Designing a nanobody against a bacterial DZANK-type domain-containing protein

Target sequence: MAVCNRCGKEMSDASVTTCEGNDSVTYPDGKALPTVPYDPGRLHLPKWFRCPDCNVVPGGRHHSNCDQEYCPNCGGQLISCDCFDAV

Starting nanobody, numbered sequentially like the target: QVQLQESGGGLVAAGGSLRLSCAASGNIDSILFEGWYRQAPGKERELVASINRNGIISYADSVKGRFTISRDNAKNTVYLAMASLKPEDTAVYYCAALLSRRGSYYYPSEEDYFYWGQGTQVTVSS

Predicted complex (target, then binder):
């Protein structure tokens, strides 16, 4: 699967640098926080290295379901953290 | 936890070719990407080539057109075919793997998901 469900772009297309529209995360309590952009320095990767899962450039916003995207609320993995558990 | 075993290094004349191999074992289903780094004496370790689990390949500019990374999924082995070798390619080459962090609630350090082989020496003589 190489097409992002959010922006509709082909992730392997080198001209696609970011996921348009991935600007914030909204939680069940109504809190909205800015998304965390991709930073290769956290992985000791070169500053030019694209995201190893969703292929965005450094500073780009991760594509949908990216393994490497942080939750801006808890700092854990966005796709699996507990911050979306409704109470 | 994965184990990475490099092979294929050695001494080669300038203009020659070598193929490095990196066999992966252990929790290989969690590998997000595999890559080759090199470190020459007195220099920082640098990424030269990588391949992710979706087959997306990346090269450093210094090796584009001369090095080719590939993967044999049946053998869980990643290869680096090095052609047109130059003396400046002389380095210890390390295989590395980044494991997926899926299911982790905390990311205290991304380095905890990086695994390294022990390195193989490549020496390119004039």
């Amino acid at each position: 699967m190489a097409v992002c469900n959010r922006c509709g772009k082909e992730m392997s297309d080198a001209s696609v640098t970011t996921c348009e529209g991935n600007d914030s995360v909204t939680y069940p309590d109504g809190k909205a926080l800015p998304t965390v952009p991709y930073d290769p320095g956290r992985l000791h990767l070169p500053k030019w290295f694209r995201c190893p899962d969703c292929n965005v450039v450094p500073g780009g916003r991760h594509h949908s379901n990216c393994d490497q995207e942080y939750c801006p609320n808890c700092g854990g993995q966005l796709i699996s953290c507990d911050c979306f558990d409704a109470v | 936890q994965v184990q990475l075993q490099e092979s294929g290094g050695g001494l080669v004349a300038a203009g020659g070719s070598l193929r490095l191999s990196c066999a992966a074992s252990g929790n290989i289903d969690s590998i997000l990407f595999e890559g080759w780094y090199r470190q020459a004496p007195g220099k920082e370790r640098e990424l030269v080539a990588s391949i992710n689990r979706n087959g997306i390949i990346s090269y450093a500019d210094s090796v584009k057109g001369r090095f080719t990374i590939s993967r044999d999924n049946a053998k869980n082995t990643v290869y680096l075919a090095m052609a047109s070798l130059k003396p400046e390619d002389t380095a210890v080459y390390y295989c590395a793997a980044l494991l997926s962090r899926r299911g982790s609630y905390y990311y205290p350090s991304e380095e905890d998901y990086f695994y390294w082989g022990q390195g193989t020496q490549v020496t390119v003589s004039s």

All structures and binding outcomes here are computational estimates, and none has been measured.

Trial 1 makes Y106P in CDR3 of the starting nanobody, which has no reliable docking position and so no known contacts. Is the change predicted to compromise binding?

Result: No, it roughly matches the start. Pro106 finds no lasting contact, and the starting design remains the template, the best design so far.

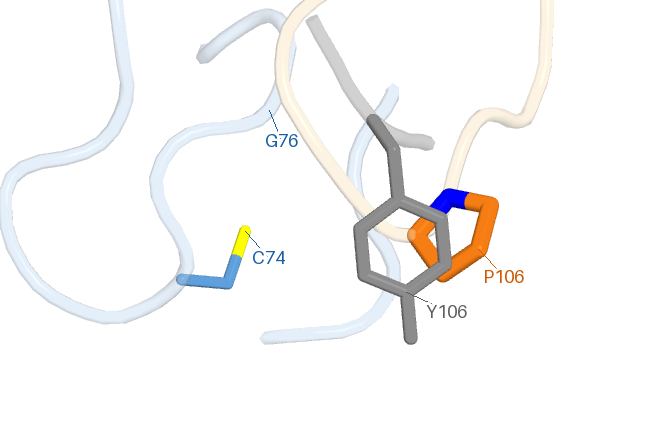
Y106P near target Cys74 and Gly76, with the old side chain gray, the new one orange and target residues blue. Here and below, any dashes link polar atoms that lie close in one sampled model; only those that persist from model to model count as bonds in the text.

Trial 2 combines F33M in CDR1 with S100K and R101M in CDR3, again without known contacts. Could you tell me whether predicted affinity improves?

Result: Yes, it improves, and this becomes the template. Met33 lies against target Phe49 and Pro52, and Lys100 against target Asp67. Met101 rests on target Asp67, Gln68, Tyr70 and Gln77, its backbone hydrogen-bonding to Asp67. Flexible, nonpolar methionines plausibly fit these surfaces well, though no change is tested alone here.

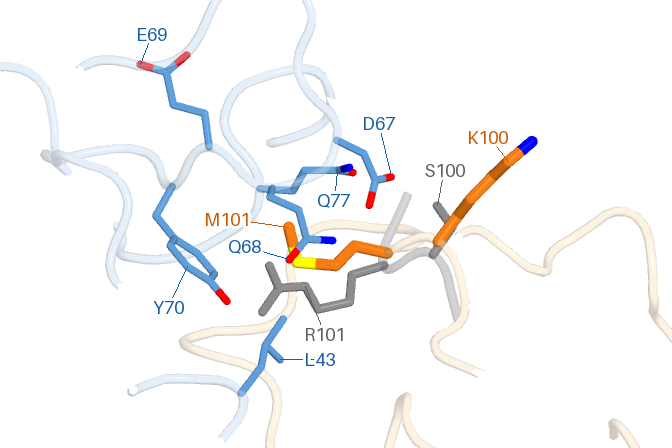
R101M and S100K with target Asp67, Gln68, Tyr70 and Gln77.

Trial 3 makes M33V, M101Y and Y107V. Both methionines hold the contacts just described, while Tyr107 in CDR3 meets target Arg42 and Gly75, with a backbone hydrogen bond to the latter. Does modelled binding improve or worsen?

Result: It worsens greatly, and no dependable pose remains. The valines may be too short and the tyrosine too bulky, but their effects cannot be separated.

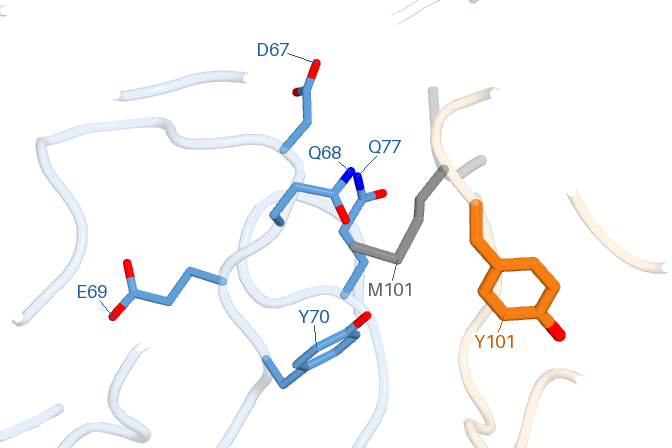
M101Y with target Asp67, Gln68, Tyr70 and Gln77.

Trial 4 makes S58E in CDR2, where the serine grazes target Trp48 and Phe49. Is this expected to compromise binding?

Result: Yes, severely, and the model no longer places the binder with confidence. A longer, negatively charged side chain probably sits poorly beside these aromatic rings.

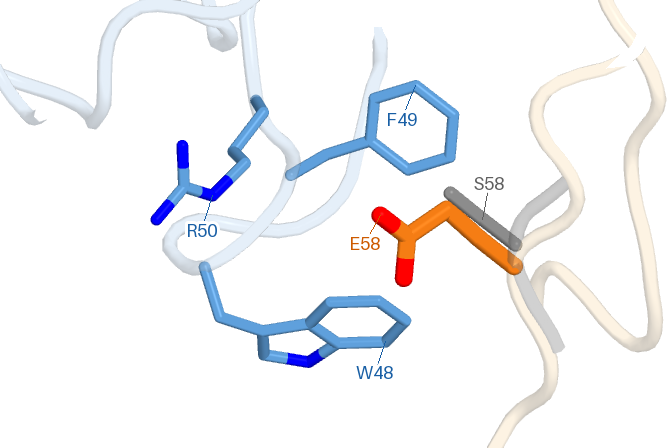
S58E with target Trp48, Phe49 and Arg50.

Trial 5 pairs S104G and F114R in CDR3. Ser104 hydrogen-bonds to the backbone of target Ser80 and touches Cys81, while Phe114 brushes target Leu43 and Leu45. Does predicted affinity improve?

Result: Yes, and both changes enter the template. Gly104 has no steady partner, but Arg114 hydrogen-bonds to the backbone of target Leu43, in a short helix. Binder Tyr113 gains contact with that leucine and a hydrogen bond to target His44. The new anchoring may outweigh contacts lost by binder Gly103, Tyr107 and Pro108.

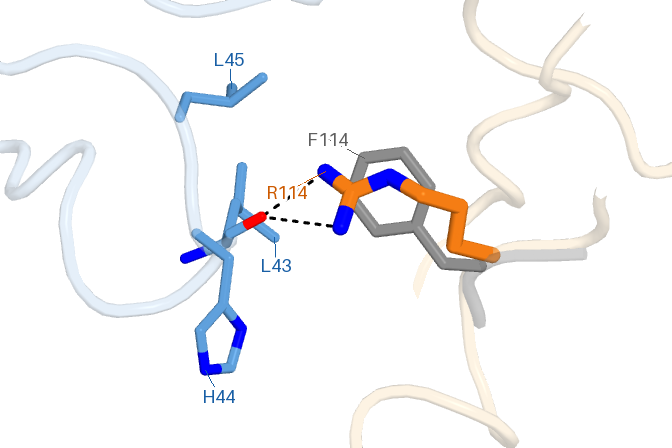
F114R with target Leu43, His44 and Leu45.

Trial 6 makes Y105T and Y106W in CDR3. Tyr105 skims target Gly75, Gly76 and Gln77, and Tyr106 leans on target Cys74 and Gly75. Is predicted binding better or worse?

Result: Far worse, with no trustworthy pose. Tryptophan may crowd the target loop, or the branched threonine may reshape CDR3.

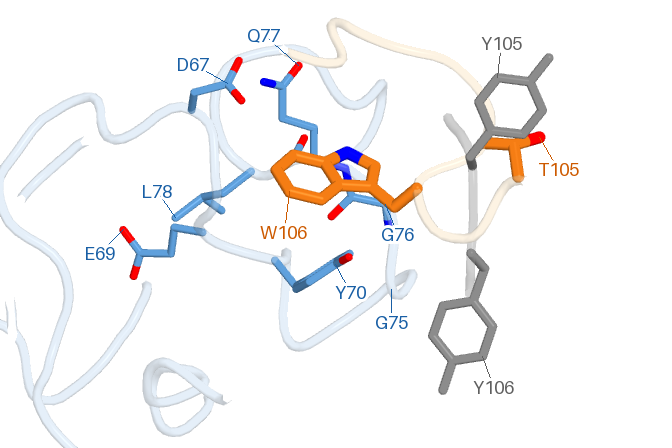
Y106W and Y105T laid onto the earlier pose, with target Tyr70, Gly75, Gly76 and Gln77.

Trial 7 combines L32I, K100S and M101D. Leu32 in CDR1 nestles against target Pro52, Asp53 and Gln68. Lys100 now only brushes target Asp67, while Met101 keeps its contacts around that residue. Do the changes compromise modelled binding?

Result: Yes, heavily, leaving the pose uncertain. Removing a positive charge and adding a negative one beside target Asp67 could cause repulsion, although the isoleucine may also contribute.

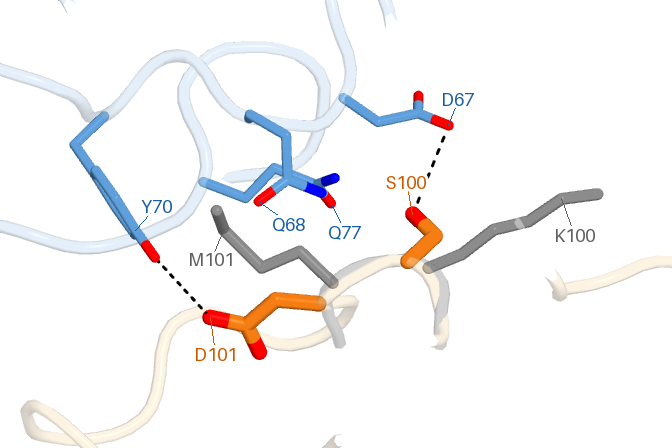
M101D and K100S with target Asp67, Gln68, Tyr70 and Gln77.

Trial 8 makes S50D and Y59I in the CDR2 region. Ser50 sits against target Phe49, and Tyr59 lightly touches target Trp48. Would you expect computed affinity to improve?

Result: No, it drops sharply, and the binder has no settled placement. As in trial 4, an acid beside target Phe49 is a plausible cause, though here it is not isolated.

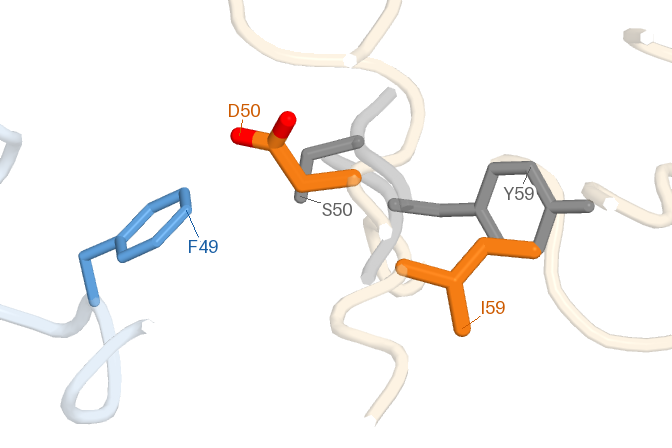
S50D and Y59I with target Phe49.

Trial 9 pairs Y59N with Y106P. Tyr59 grazes target Trp48, and Tyr106 rests on target Cys74 and Gly75. Does predicted binding improve or worsen?

Result: It worsens. Asn59 keeps the light contact, but Pro106 has no steady one. Binder Met101 lets go of target Asp67, its backbone bonding to target Gln77 instead, and binder Leu98 leaves target Leu43. This shift in CDR3 may explain the decline despite some new contacts, but either change could be responsible.

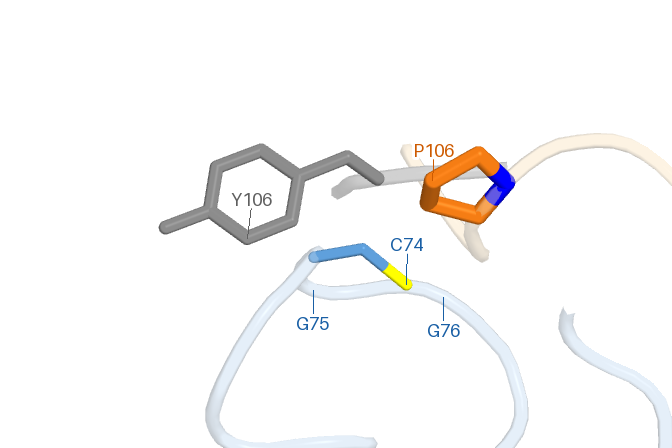
Y106P with target Cys74, Gly75 and Gly76.

Trial 10 makes Y59M and G104L. Tyr59 lies at the edge of target Trp48, and Gly104 has no regular partner. Is binding predicted to suffer?

Result: No, it is about level, so the template stays. Met59 just reaches target Trp48, and Leu104 just reaches target Ser80. Both side chains seem peripheral enough to accept these replacements.

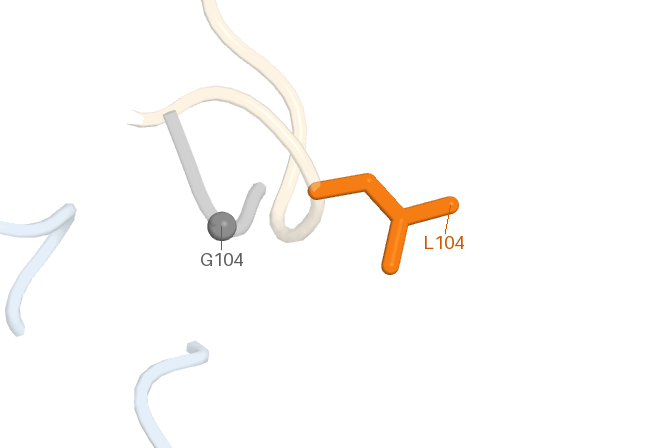
G104L, with the old binder laid onto the new pose and no target residue close enough to draw.

Trial 11 makes L99R in CDR3, where the leucine has only a glancing contact with target Gln68. Can you tell whether predicted affinity improves?

Result: Yes, it does, and Arg99 joins the template. It touches target Gln68 just as lightly, and binder Tyr106 loses contact with target Gly75, so the contacts do not explain the gain. A positive charge might suit the nearby acidic target residues, but no salt bridge appears.

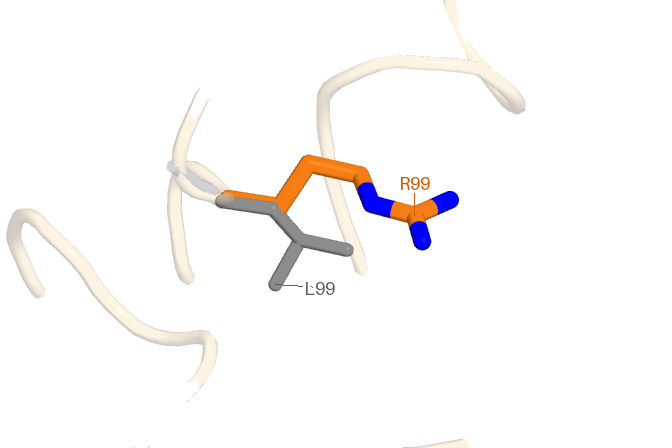
L99R, with no target residue close enough to draw.

Trial 12 combines S58D with G103N. Ser58 now rests against target Phe49, and the backbone of Gly103 in CDR3 hydrogen-bonds to target Gln77. Do the changes help or hurt modelled binding?

Result: They hurt it badly, and no reliable pose is found. Asp58 echoes Glu58 in trial 4, suggesting that the aromatic patch disfavors acids, though losing the flexible glycine may also matter.

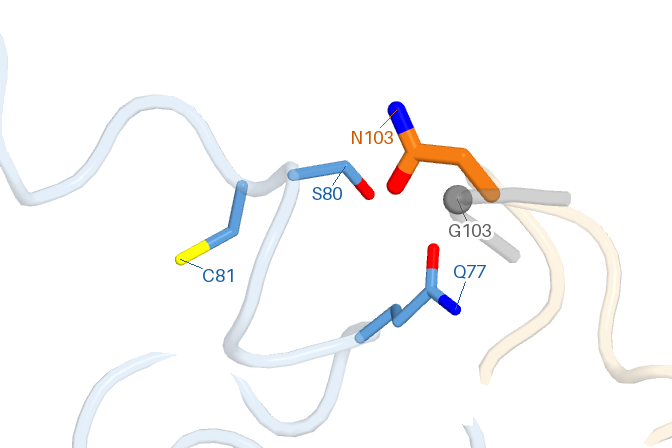
G103N with target Gln77, Ser80 and Cys81.

Trial 13 makes M101R, restoring the starting residue. Met101 spans target Asp67, Gln68, Tyr70 and Gln77, with a backbone hydrogen bond to Asp67. Does this compromise predicted binding?

Result: Yes, greatly. This change alone removes the confident pose, even though arginine might seem a natural partner for aspartate. Alongside the tyrosine and aspartate variants, it suggests that the site favors a slender, uncharged side chain.

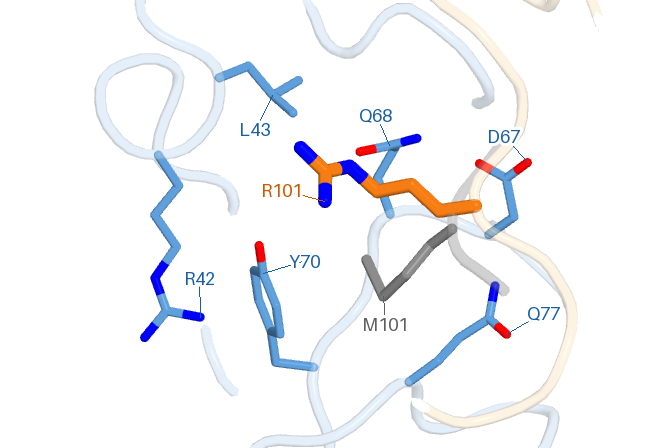
M101R with target Asp67, Gln68, Tyr70 and Gln77.

Trial 14 makes G104P, where the glycine now skims target Gly76 and Gln77. Is affinity expected to improve?

Result: No, it falls steeply. Pro104 makes no lasting contact, and binder Met101 loses its backbone hydrogen bond to target Asp67. Since serine and leucine have both been accommodated here, proline's rigid backbone is a likelier problem than size.

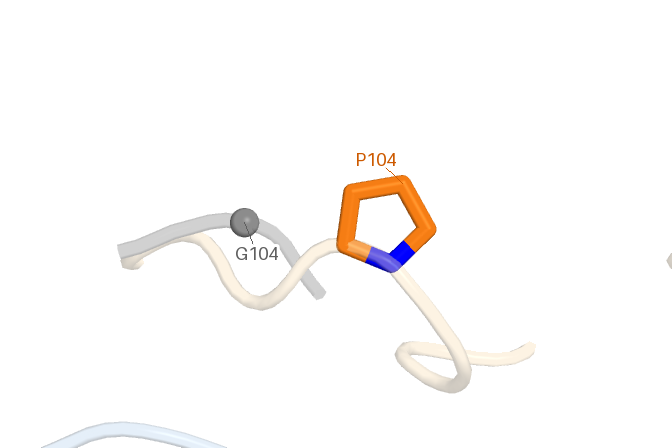
G104P, with the old binder laid onto the new pose and no target residue close enough to draw.

Trial 15 makes L32H. Leu32 is tucked among target Pro52, Asp53, Asp67 and Gln68. Does computed binding get better or worse?

Result: Much worse, with no convincing placement. A flat, polar ring probably cannot fill the space as leucine does. The isoleucine in trial 7 hints that shape matters too, although it came with other changes.

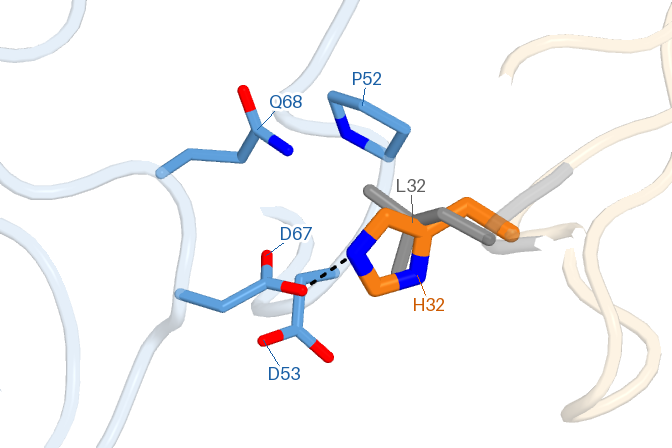
L32H with target Pro52, Asp53, Asp67 and Gln68.

Trial 16 pairs N52Q in CDR2 with G103N. Binder Asn52 hydrogen-bonds to the backbone of target Pro52, and the Gly103 backbone bonds to target Gln77. Is predicted binding compromised?

Result: Yes, by a large margin. Gln52 still touches target Pro52 and Asn103 grazes target Gln77, but both hydrogen bonds disappear. Binder Met33 also leaves target Pro52, and Ser58 leaves target Phe49. Glutamine may be too long for the original bond, and asparagine may alter the CDR3 turn.

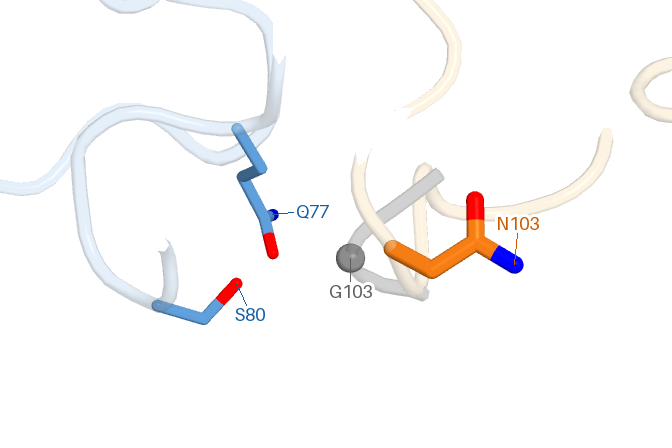
G103N with target Gln77 and Ser80.

Trial 17 restores three starting residues through M33F, M101R and R114F. Met33 covers target Phe49 and Pro52, Met101 holds the patch around target Asp67, and Arg114 bonds to the backbone of target Leu43. Does modelled affinity improve?

Result: No, it drops a long way, and the pose becomes unreliable. M101R did this by itself in trial 13, so little can be learned about the other two changes.

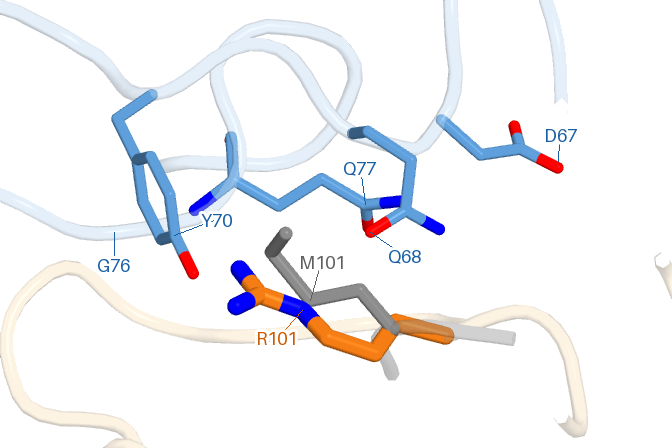
M101R with target Asp67, Gln68, Tyr70 and Gln77.

Trial 18 makes P108R and Y113L in CDR3. Pro108 has no steady contact, while Tyr113 lies on target Leu43 and hydrogen-bonds to His44. Does predicted binding improve or worsen?

Result: It improves, and both changes pass into the template. Arg108 stays free of regular contact, and Leu113 fits against target Leu43 and His44. Binder Glu110 now hydrogen-bonds to that histidine, Asn54 bonds to the backbone of target Asp53, and Met33 reaches target Leu45. A smaller side chain at 113 or a freer backbone at 108 may allow a closer fit.

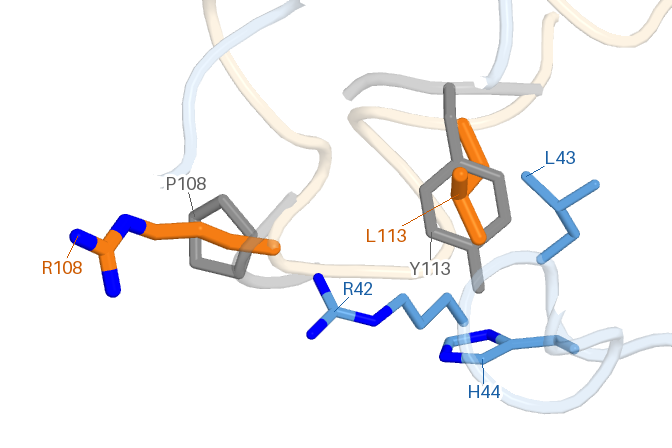
Y113L and P108R with target Arg42, Leu43 and His44.

Trial 19 combines R102S and Y106P in CDR3. Arg102 brushes target Asp67 and Gln77, and Tyr106 now rests on target Tyr70. Are the changes expected to compromise binding?

Result: No, it is about the same, and the template is kept. Ser102 has no steady partner, while Pro106 retains the contact with target Tyr70. Binder Tyr107 gains contact with target Leu43 and a hydrogen bond to Gln68, perhaps offsetting the bond lost between binder Gly103 and target Gln77.

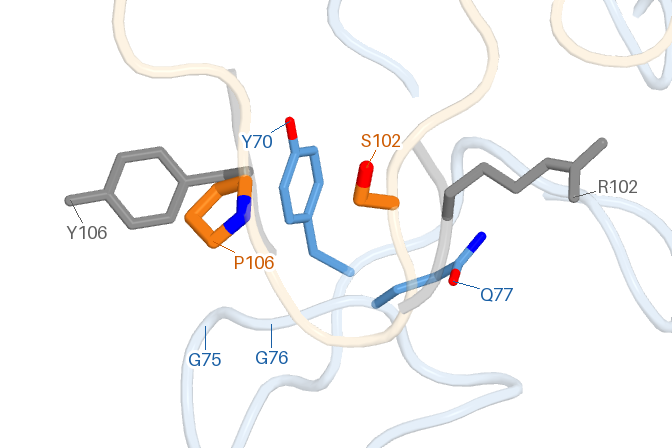
Y106P and R102S with target Tyr70, Gly75, Gly76 and Gln77.

The best design overall comes from trial 18 and carries F33M, L99R, S100K, R101M, S104G, P108R, Y113L and F114R. It has a confidently modelled interface and is predicted to bind far better than the start.

Final sequence: QVQLQESGGGLVAAGGSLRLSCAASGNIDSILMEGWYRQAPGKERELVASINRNGIISYADSVKGRFTISRDNAKNTVYLAMASLKPEDTAVYYCAALRKMRGGYYYRSEEDLRYWGQGTQVTVSS

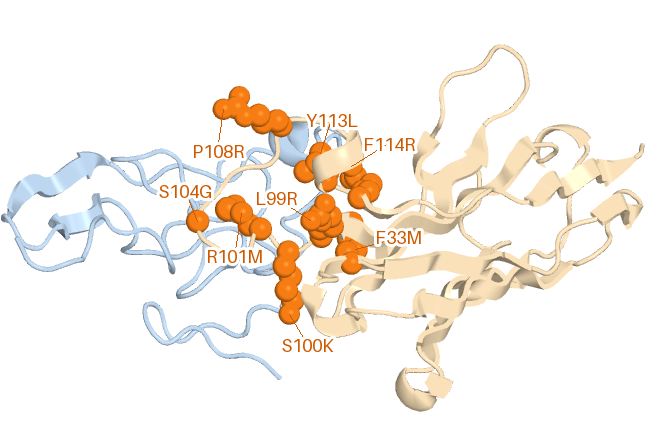
The final complex, with the target pale blue, the binder pale orange and side chains that differ from the start as orange spheres.

Against this target's largely loop-built site, the predictions favor two nonpolar anchors, each supported by a single-change trial. Binder Met101 lies across target Asp67, Gln68, Tyr70 and Gln77, and binder Leu32 fits among target Pro52, Asp53 and Gln68.

Around target Phe49 and Pro52, they favor nonpolar binder residues such as Met33, framework Leu47 and Leu98, with small, neutral serines at 50 and 58. Binder Asn52 and Asn54 supply short polar side chains that bond to the target backbone. At target Leu43 and His44, the preferred arrangement has binder Leu113 for packing, with Glu110 and Arg114 for hydrogen bonds. Glycines at binder 103 and 104 offer backbone bonds to target Gln77 and Ser80, though 104 also tolerates leucine. Arginine is favored over leucine at binder 99, for reasons that remain unclear.

The predictions argue against acids beside target Phe49, charged or aromatic replacements for binder Met101, histidine at binder 32 and proline at binder 104.